# Reading a Nanobody Interface, One Swap at a Time

Look first at a glycine. It sits where a helix gives way to a loop, and because it has no side chain, a partner can meet only its backbone and the small surface around it. Polar and acidic residues crowd the helix before it; a leucine and a proline follow it. What should a binder place here?

The target is a thiamine-binding protein domain-containing protein from Bacteria candidate phyla, and the binder is a nanobody. Every complex discussed here is a computer model, and every outcome is a prediction drawn from such models, not a laboratory measurement.

Target sequence: MSFMTLVSMTPLEEGESVSQHVAKVVDVVDQSGLPYVITPMGTIIESKTWDEVMTVLKQGFMKMKEECSRISISIKIDYREGKNSRMKAKIESLEQKLGKELHKID

Starting nanobody: QVQLQESGGGLVQAGGSLRLSCAVSGITFSDYSYYWYRQAPGKQRELVAIISRDGLTVYADSAKGRFTISRDNTKNTVYLQMDNLKPEDTAVYYCNAKYNFEDYWGQGTQVTVSS

This is the structural model for those sequences.
């Protein structure tokens, strides 16, 4: 079982550096030990259980809430039964269907 | 040959305390985050607590205020201190180590809380 979660957690604060607050949330994800990839549009996290990823996201929210009063959270979850390491597998499937190597972020 | 060996389980009366230990070998202990899970008979395995590489802790609602997760990087051991135990805490408790795609499990230790 796997959950591939794209999350964007952004403060809607006037006059404060958004990147500093986002960095604290990214650190929570890194410290969790779950596999993840940072992208310009958000963080992709892979987990084997619902509870793993939702607990980590809650911790990230609580960290941002310490200094931010308005927070926008966008979460998209792709669940697939019986698969692991899906971030790599999805890219490989597209390359096989196209018969060529695609540009990708390492 | 990564090993996570849980110990400290047993039979305890309601209101009592137990301290579970998870001895870790075969990996660099300090690089991993550690999770405690439990599974009661006929139920799905549920998360109990997380301790990050830097020692930050997170608890499931059922454990908050009663359980404490900790780690000792010098002894390569993770602990779960369980206080004010209730019959509904009866379960097999599992230690789990995570780092990126690495995901290692212990064999579990039985905790039984009698009324």
């Amino acid at each position: 079982m796997s959950f591939m979660t794209l999350v964007s957690m952004t403060p809607l604060e006037e006059g404060e550096s958004v990147s500093q607050h986002v960095a604290k949330v990214v650190d929570v994800v890194d410290q969790s030990g779950l596999p993840y990839v940072i992208t310009p549009m958000g963080t992709i996290i892979e987990s084997k259980t619902w509870d793993e990823v939702m607990t980590v996201l809650k911790q990230g929210f609580m960290k941002m809430k310490e200094e931010c009063s308005r927070i926008s959270i966008s979460i998209k979850i792709d669940y697939r039964e019986g698969k692991n390491s899906r971030m790599k597998a999805k890219i490989e499937s597209l390359e096989q269907k196209l018969g060529k190597e695609l540009h990708k972020i390492d | 040959q990564v090993q996570l060996q849980e110990s400290g389980g047993g039979l305890v009366q309601a209101g009592g305390s137990l301290r579970l230990s998870c001895a870790v070998s075969g990996i660099t202990f300090s690089d991993y985050s550690y999770y405690w899970y439990r599974q009661a008979p006929g139920k799905q395995r549920e998360l109990v607590a997380i301790i990050s590489r830097d020692g930050l802790t997170v608890y499931a609602d059922s454990a908050k205020g009663r359980f404490t997760i900790s780690r000792d990087n010098t002894k390569n051991t993770v602990y779960l201190q369980m206080d004010n135990l209730k019959p509904e805490d009866t379960a097999v408790y599992y230690c789990n180590a995570k780092y990126n795609f690495e995901d290692y499990w212990g064999q579990g230790t039985q905790v039984t809380v009698s009324s």

Residues are counted straight along each chain, not by an antibody numbering scheme. The glycine is the target's Gly33. The starting nanobody is the first reference. Each variant is built on the current reference and replaces it only if it is predicted to be better.

## R53K

Arg53, in the binder's CDR2, forms a salt bridge with the target's Asp30, lies against it, and hydrogen-bonds to its backbone. Lysine keeps the positive charge but has a different head group. Is charge enough?

Result: The predicted stability hardly moves, so the reference stays as it is. Lys53 keeps only the salt bridge, while the binder's Tyr35 now rests against Ser32 and its Ser52 hydrogen-bonds to Gln31. These gains may offset the arginine's lost contacts.

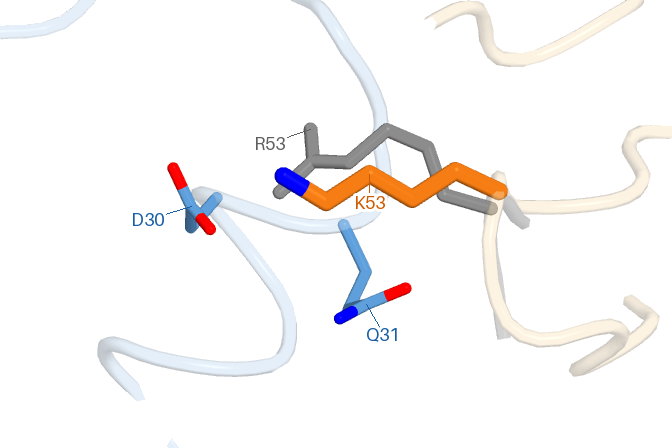
Close-up of R53K near the target's Asp30 and Gln31, with the old side chain gray, the new one orange and the target's residues blue. The close-ups each come from a single predicted structure, whose polar contacts are dashed; a bond that most other predictions lack is treated as absent in the text.

## S33N

Ser33 lies in CDR1. Its side chain hydrogen-bonds to the backbone of the target's Gln31, and it nestles against Ser32. Asparagine is also polar, but larger. Does the site have room?

Result: This swap is predicted to destabilize the complex severely, and the reference stands. The model finds no trustworthy arrangement, so no new contacts can be read. The added size is a likely culprit, since polarity is retained.

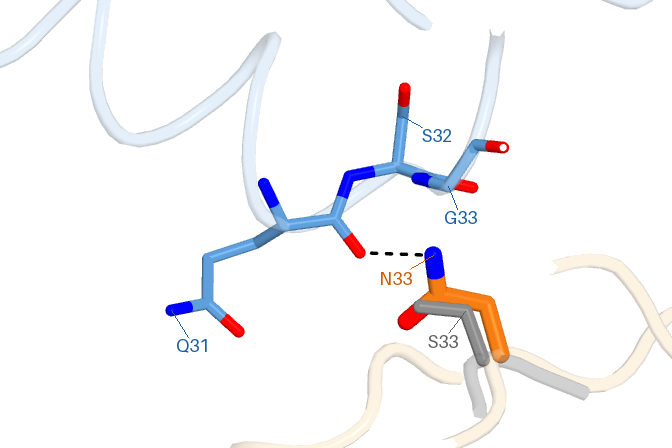
Close-up of S33N near the target's Gln31, Ser32 and Gly33.

## D54R and K98L

Two swaps arrive together. In CDR2, Asp54 hydrogen-bonds to Gln31 through both backbone and side chain. In CDR3, Lys98 forms a salt bridge with the target's Glu52 and lies along Gly33 and Leu34. What happens when one charge is reversed and the other removed?

Result: The modelled interface deteriorates drastically; the reference is kept. Neither new residue has a reliable placement. Leucine cannot pair with Glu52, which may contribute, but this variant cannot divide the blame between the two swaps.

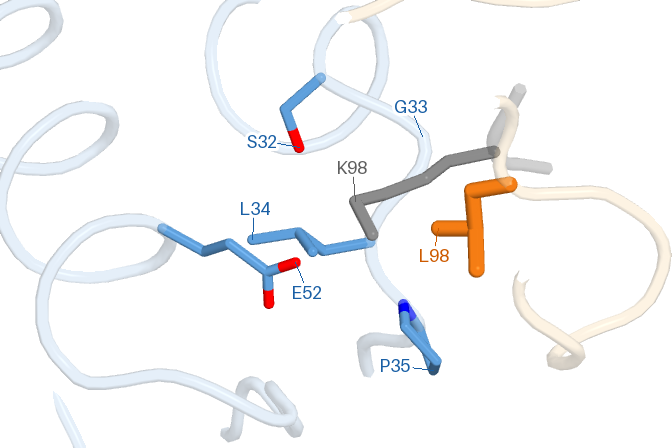
Close-up of K98L, laid onto the earlier design's pose, near the target's Ser32, Gly33, Leu34, Pro35 and Glu52.

## S33N and S52Q

Here S33N returns with a second swap, S52Q. Ser33 still bonds to the backbone of Gln31, and Ser52, in CDR2, rests against that same glutamine. Can a longer polar side chain at 52 make up for a change at 33?

Result: Again the complex is predicted to be far less stable, and the reference does not change. No dependable contacts emerge at either position. S33N alone is just as damaging in kind, so the variant says little about glutamine at 52.

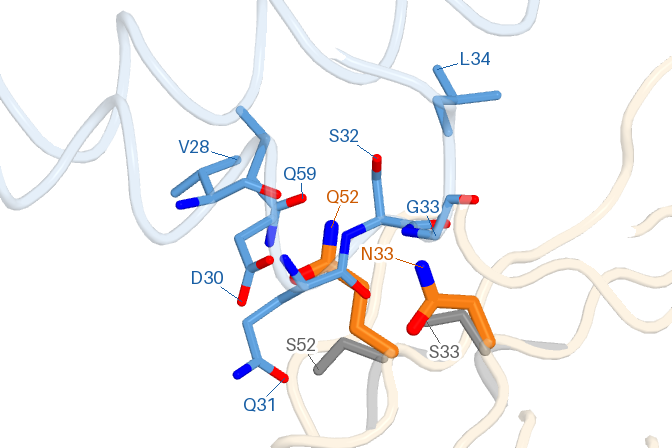
Close-up of S33N and S52Q, laid onto the earlier design's pose, near target residues including Gln31, Ser32, Gly33 and Gln59.

## S33H

Ser33 keeps its place against Ser32 and its bond to the backbone of Gln31. Histidine brings a polar ring. Would a ring serve better than an amide?

Result: It is predicted to destabilize the complex by a wide margin, leaving the reference in place. The pose is too uncertain to yield contacts. Like asparagine, histidine is bulkier than serine, which again points to limited space.

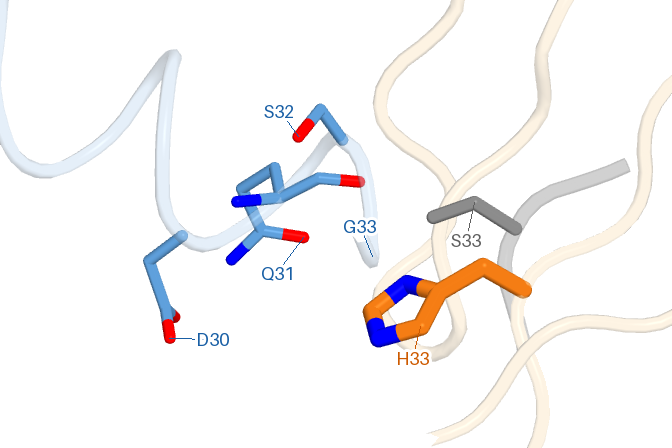
Close-up of S33H near the target's Asp30, Gln31, Ser32 and Gly33.

## K98Y

Lys98 pairs with Glu52 and lies along Gly33 and Leu34. Tyrosine offers an aromatic surface but no positive charge. Which matters more here?

Result: The modelled interface deteriorates badly, and the reference remains. No credible position for Tyr98 appears. A plausible reason is that nothing now balances the negative charge of Glu52.

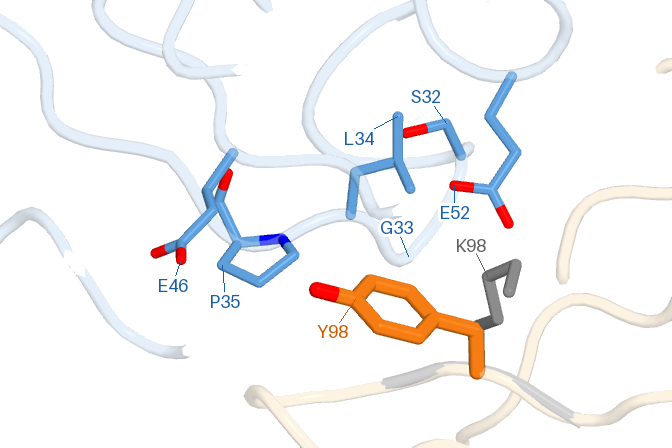
Close-up of K98Y, laid onto the earlier design's pose, near target residues including Gly33, Leu34, Pro35 and Glu52.

## S52T and L56Y

Both swaps fall in CDR2. Ser52 rests against Gln31; Leu56 merely grazes Gln59. Threonine adds a little bulk, tyrosine a great deal. Does more surface mean a better complex?

Result: The prediction is essentially level, so the reference is retained. Thr52 still rests against Gln31, and Tyr56 now covers Gln59 and Lys63. Extra contact alone evidently need not bring a predicted gain.

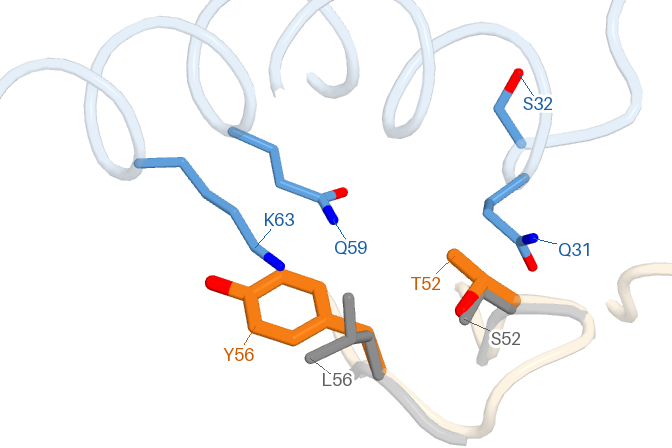
Close-up of S52T and L56Y near the target's Gln31, Ser32, Gln59 and Lys63.

## S52F

Ser52 is swapped alone, this time for a large aromatic residue. The serine touches only Gln31. Can this spot hold a phenylalanine?

Result: Yes, by prediction: the swap stabilizes the complex, and S52F joins the reference. Phe52 reaches across Val28, Gln31 and Ser32. Arg53 gains a backbone-to-backbone hydrogen bond with Gln31, although Asp54 loses its side-chain bond there. The broader nonpolar contact probably helps.

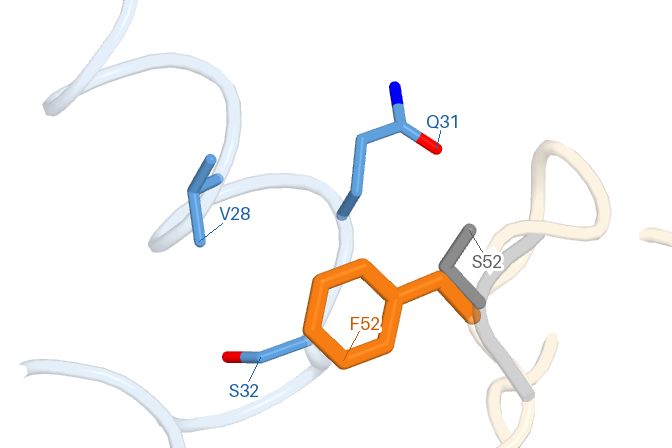
Close-up of S52F near the target's Val28, Gln31 and Ser32.

## Y35N and R53K

On the new reference, Tyr35 in CDR1 hydrogen-bonds to the backbone of Ser32. Arg53 holds Asp30 by salt bridge, hydrogen bond and close contact, and also meets Gln31. Can both residues shrink or simplify at once?

Result: The variant is predicted to be far less stable, and the reference holds. Neither position can be modelled reliably. Asparagine lacks tyrosine's aromatic ring, a possible cause, but the two swaps are not separated here.

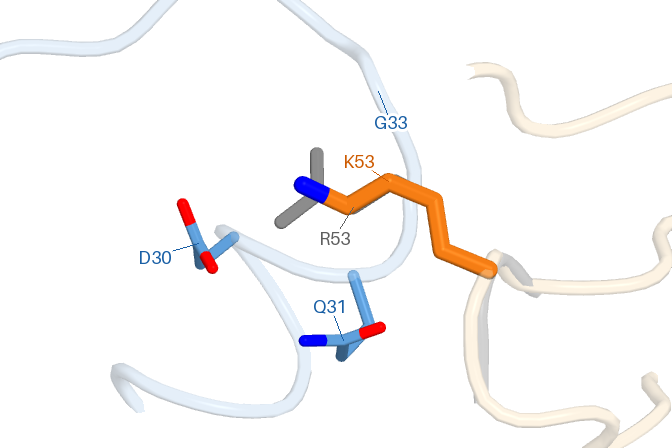
Close-up of R53K near the target's Asp30, Gln31 and Gly33.

## D54Y

Asp54 bonds to Gln31 through its backbone and rests against it, yet its negative charge sits close to the target's Asp27. Tyrosine removes that like charge. Is this a fair trade?

Result: The modelled interface deteriorates sharply, so Asp54 stays. Tyr54 still lies against Gln31, but the backbone hydrogen bond is gone, and Arg53 no longer lies against Asp30. The larger side chain may disturb this stretch of the loop.

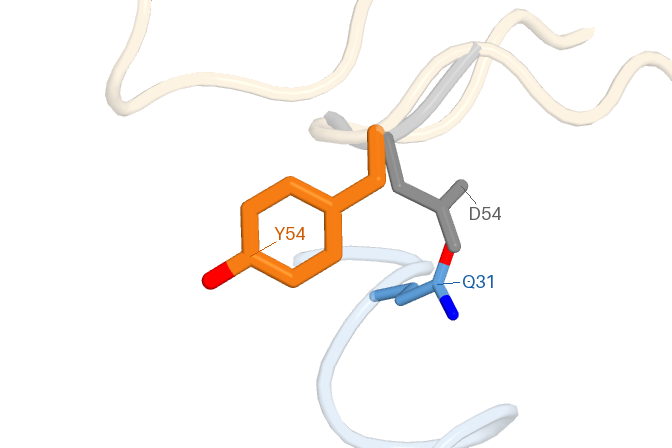
Close-up of D54Y near the target's Gln31.

## S33L

In the current reference, the side chain of Ser33 hydrogen-bonds to the backbones of both Gln31 and Ser32. Leucine is larger and cannot hydrogen-bond through its side chain. Could nonpolar contact compensate?

Result: Predicted stability falls steeply, and the reference is unchanged. Leu33 has no convincing placement. Its size and its lack of polarity both plausibly count against it.

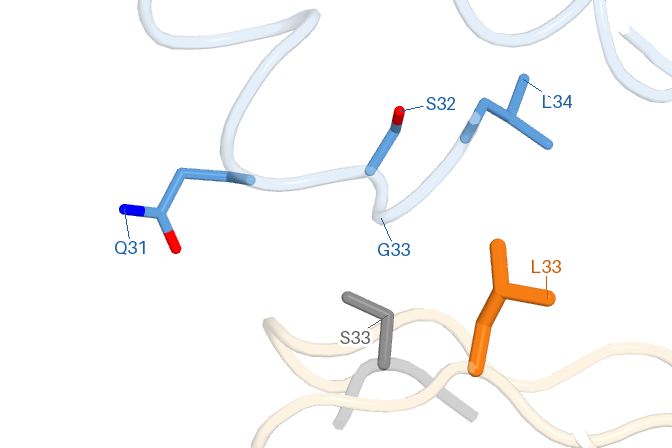
Close-up of S33L near the target's Gln31, Ser32, Gly33 and Leu34.

## L56D and F101Y

Leu56 lies against Gln59, not far from Lys63. In CDR3, Phe101 touches Pro35, Ser85 and Met87. One swap introduces a negative charge, the other a hydroxyl group. Do these polar additions suit their surroundings?

Result: Together they are predicted to stabilize the complex, and both enter the reference. Asp56 bonds to Gln59 and forms a salt bridge with Lys63; Tyr101 touches Pro35 and bonds to Glu46. The new polar pairings probably help, but each swap's share is unknown.

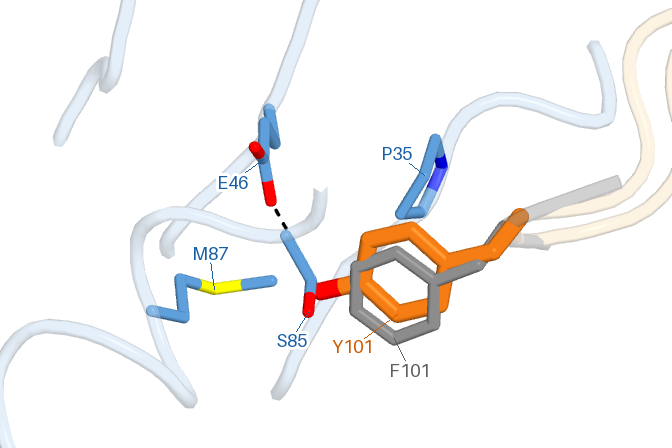
Close-up of F101Y near the target's Pro35, Glu46, Ser85 and Met87.

## N100G

Asn100, in CDR3, meets Gly33 through a backbone-to-backbone hydrogen bond. Glycine removes the side chain altogether. Does that side chain matter?

Result: Apparently little, since the predicted stability is about the same; the reference keeps Asn100. Gly100 preserves the backbone bond, which fits the near-level outcome.

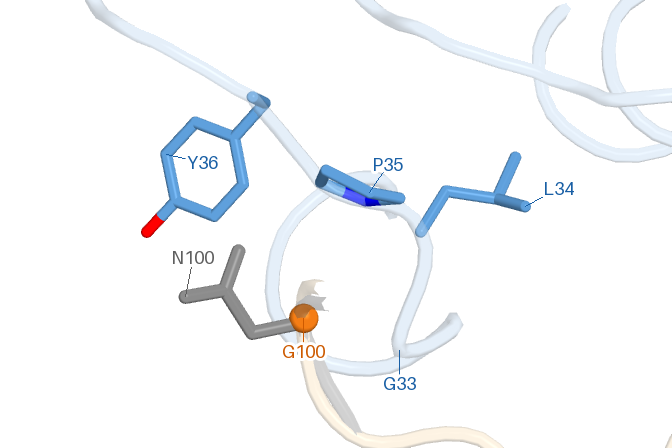
Close-up of N100G near the target's Gly33, Leu34, Pro35 and Tyr36.

## S33N and R53H

S33N comes back on the improved reference, now beside R53H. Ser33 bonds to the backbones of Gln31 and Ser32; Arg53 grips Asp30 and meets Gln31. Does the improved background tolerate the pair?

Result: The complex is predicted to be far weaker, and both original residues stay. No trustworthy contacts can be assigned. The earlier S33N result makes crowding at 33 a reasonable suspicion, but histidine at 53 remains untested on its own.

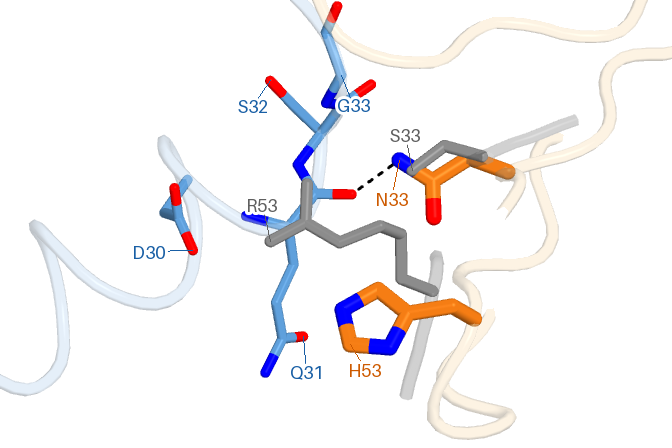
Close-up of S33N and R53H near the target's Asp30, Gln31, Ser32 and Gly33.

## Y101R

Tyr101 rests against Pro35 and Glu46 and hydrogen-bonds to Glu46. Arginine could meet that glutamate with a full positive charge. Is a salt bridge the better bargain?

Result: The modelled interface deteriorates, so Tyr101 remains. Arg101 does form the salt bridge and still touches Pro35, but it no longer lies against Glu46. Losing the aromatic ring may cost more than the charge pairing returns.

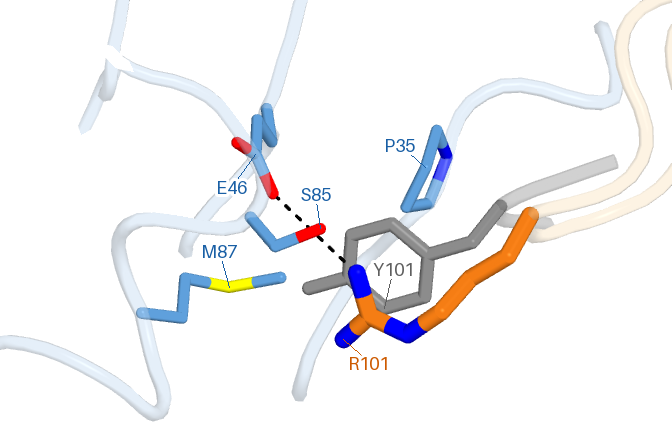
Close-up of Y101R near the target's Pro35, Glu46, Ser85 and Met87.

## Y99E

Tyr99, in CDR3, only skims Gly33. Glutamate exchanges its ring for a negative charge. Can a residue with so little contact matter?

Result: The swap is predicted to stabilize the complex, and Y99E joins the reference. Yet Glu99 also only skims Gly33. Elsewhere, the backbone of Tyr59 gains a hydrogen bond to Lys58, while Ser33 loses its bond to Gln31. These contacts do not clearly explain the gain.

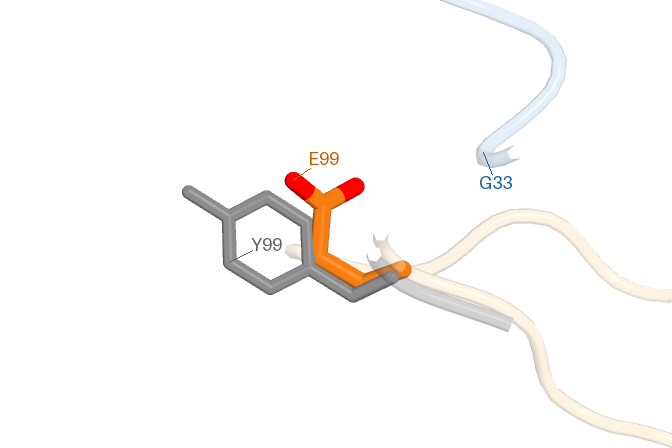
Close-up of Y99E near the target's Gly33.

## Y35H and D56N

Tyr35 bonds to the backbone of Ser32, and Asp56 forms a salt bridge with Lys63. Histidine is a smaller ring; asparagine is uncharged. Can the interface absorb both?

Result: It is predicted to lose stability, and the reference stays. His35 keeps the bond to Ser32, but Asn56 only brushes Lys63. The binder's Ile50 also loses its contact with Thr55, and Tyr59 its bond to Lys58. The lost charge pairing may contribute, though the swaps are confounded.

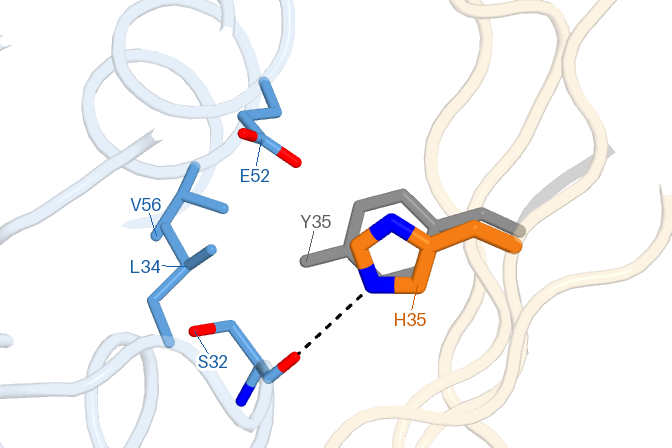
Close-up of Y35H near the target's Ser32, Leu34, Glu52 and Val56.

## Y35H

Now histidine replaces Tyr35 alone, with Asp56 left intact. The tyrosine's bond to the backbone of Ser32 is again at stake. Was the other swap needed for the loss?

Result: No. This variant alone is predicted to destabilize the complex, so Tyr35 is kept. His35 has only slight contact with Ser32 and Glu52, and the Ile50 and Tyr59 contacts vanish here too. The smaller ring may support the neighboring contacts less well.

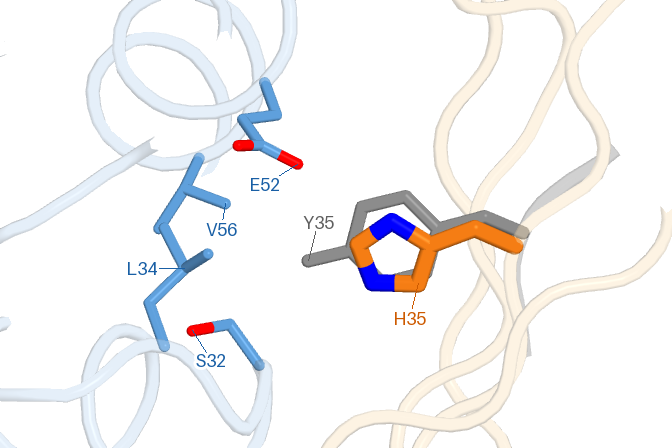
Close-up of Y35H near the target's Ser32, Leu34, Glu52 and Val56.

## S33H on the current reference

Ser33 now bonds to the backbone of Ser32 and rests against that residue. Histidine has been seen here before, but on the starting design. Do the accumulated changes make room for it?

Result: They do not appear to: the predicted loss is again large, and Ser33 remains. No reliable contacts can be read for His33. Its greater size is still the simplest explanation.

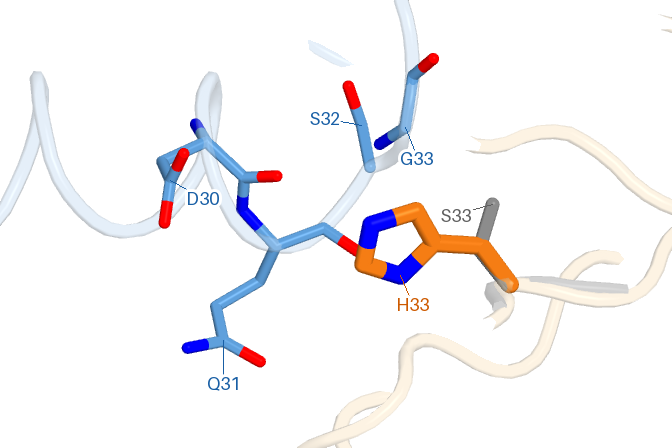
Close-up of S33H, laid onto the earlier design's pose, near the target's Asp30, Gln31, Ser32 and Gly33.

## The final design

The last reference is the overall best. It carries S52F, L56D, Y99E and F101Y, and is predicted to be far better than the starting nanobody.

Final nanobody: QVQLQESGGGLVQAGGSLRLSCAVSGITFSDYSYYWYRQAPGKQRELVAIIFRDGDTVYADSAKGRFTISRDNTKNTVYLQMDNLKPEDTAVYYCNAKENYEDYWGQGTQVTVSS

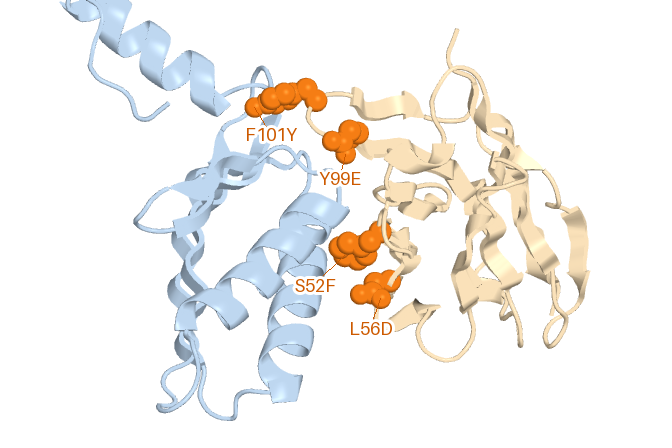
The whole final complex, with the target pale blue, the binder pale orange, and the side chains that differ from the start shown as orange spheres.

## What this target wants from a binder

The predictions favor a small, polar residue at binder position 33, beside the target's Gln31 and Ser32. Asparagine, histidine and leucine are all larger, and each fares far worse alone. At 35, they favor tyrosine over histidine; asparagine was seen only alongside another swap.

Position 52 favors a broad aromatic side chain against Val28, Gln31 and Ser32. Arginine at 53 engages Asp30, though lysine performed about equally in the starting design. Aspartate at 54 is favored over tyrosine, while arginine there was never isolated.

In CDR3, a positive lysine at 98 suits Glu52: tyrosine fares far worse, and leucine did so only in a pair. Position 100 needs its backbone more than its side chain. At 101, tyrosine is favored over arginine, so matching a charge is not always enough. Its advantage over phenylalanine came together with aspartate at 56, whose negative charge suits Lys63, so neither can claim that gain alone. Glutamate at 99 is favored for reasons the contacts leave open.

What to avoid, then, is bulk at 33, loss of the positive charge at 98, and a smaller ring at 35. Whether the final nanobody truly binds is a question only experiment can settle.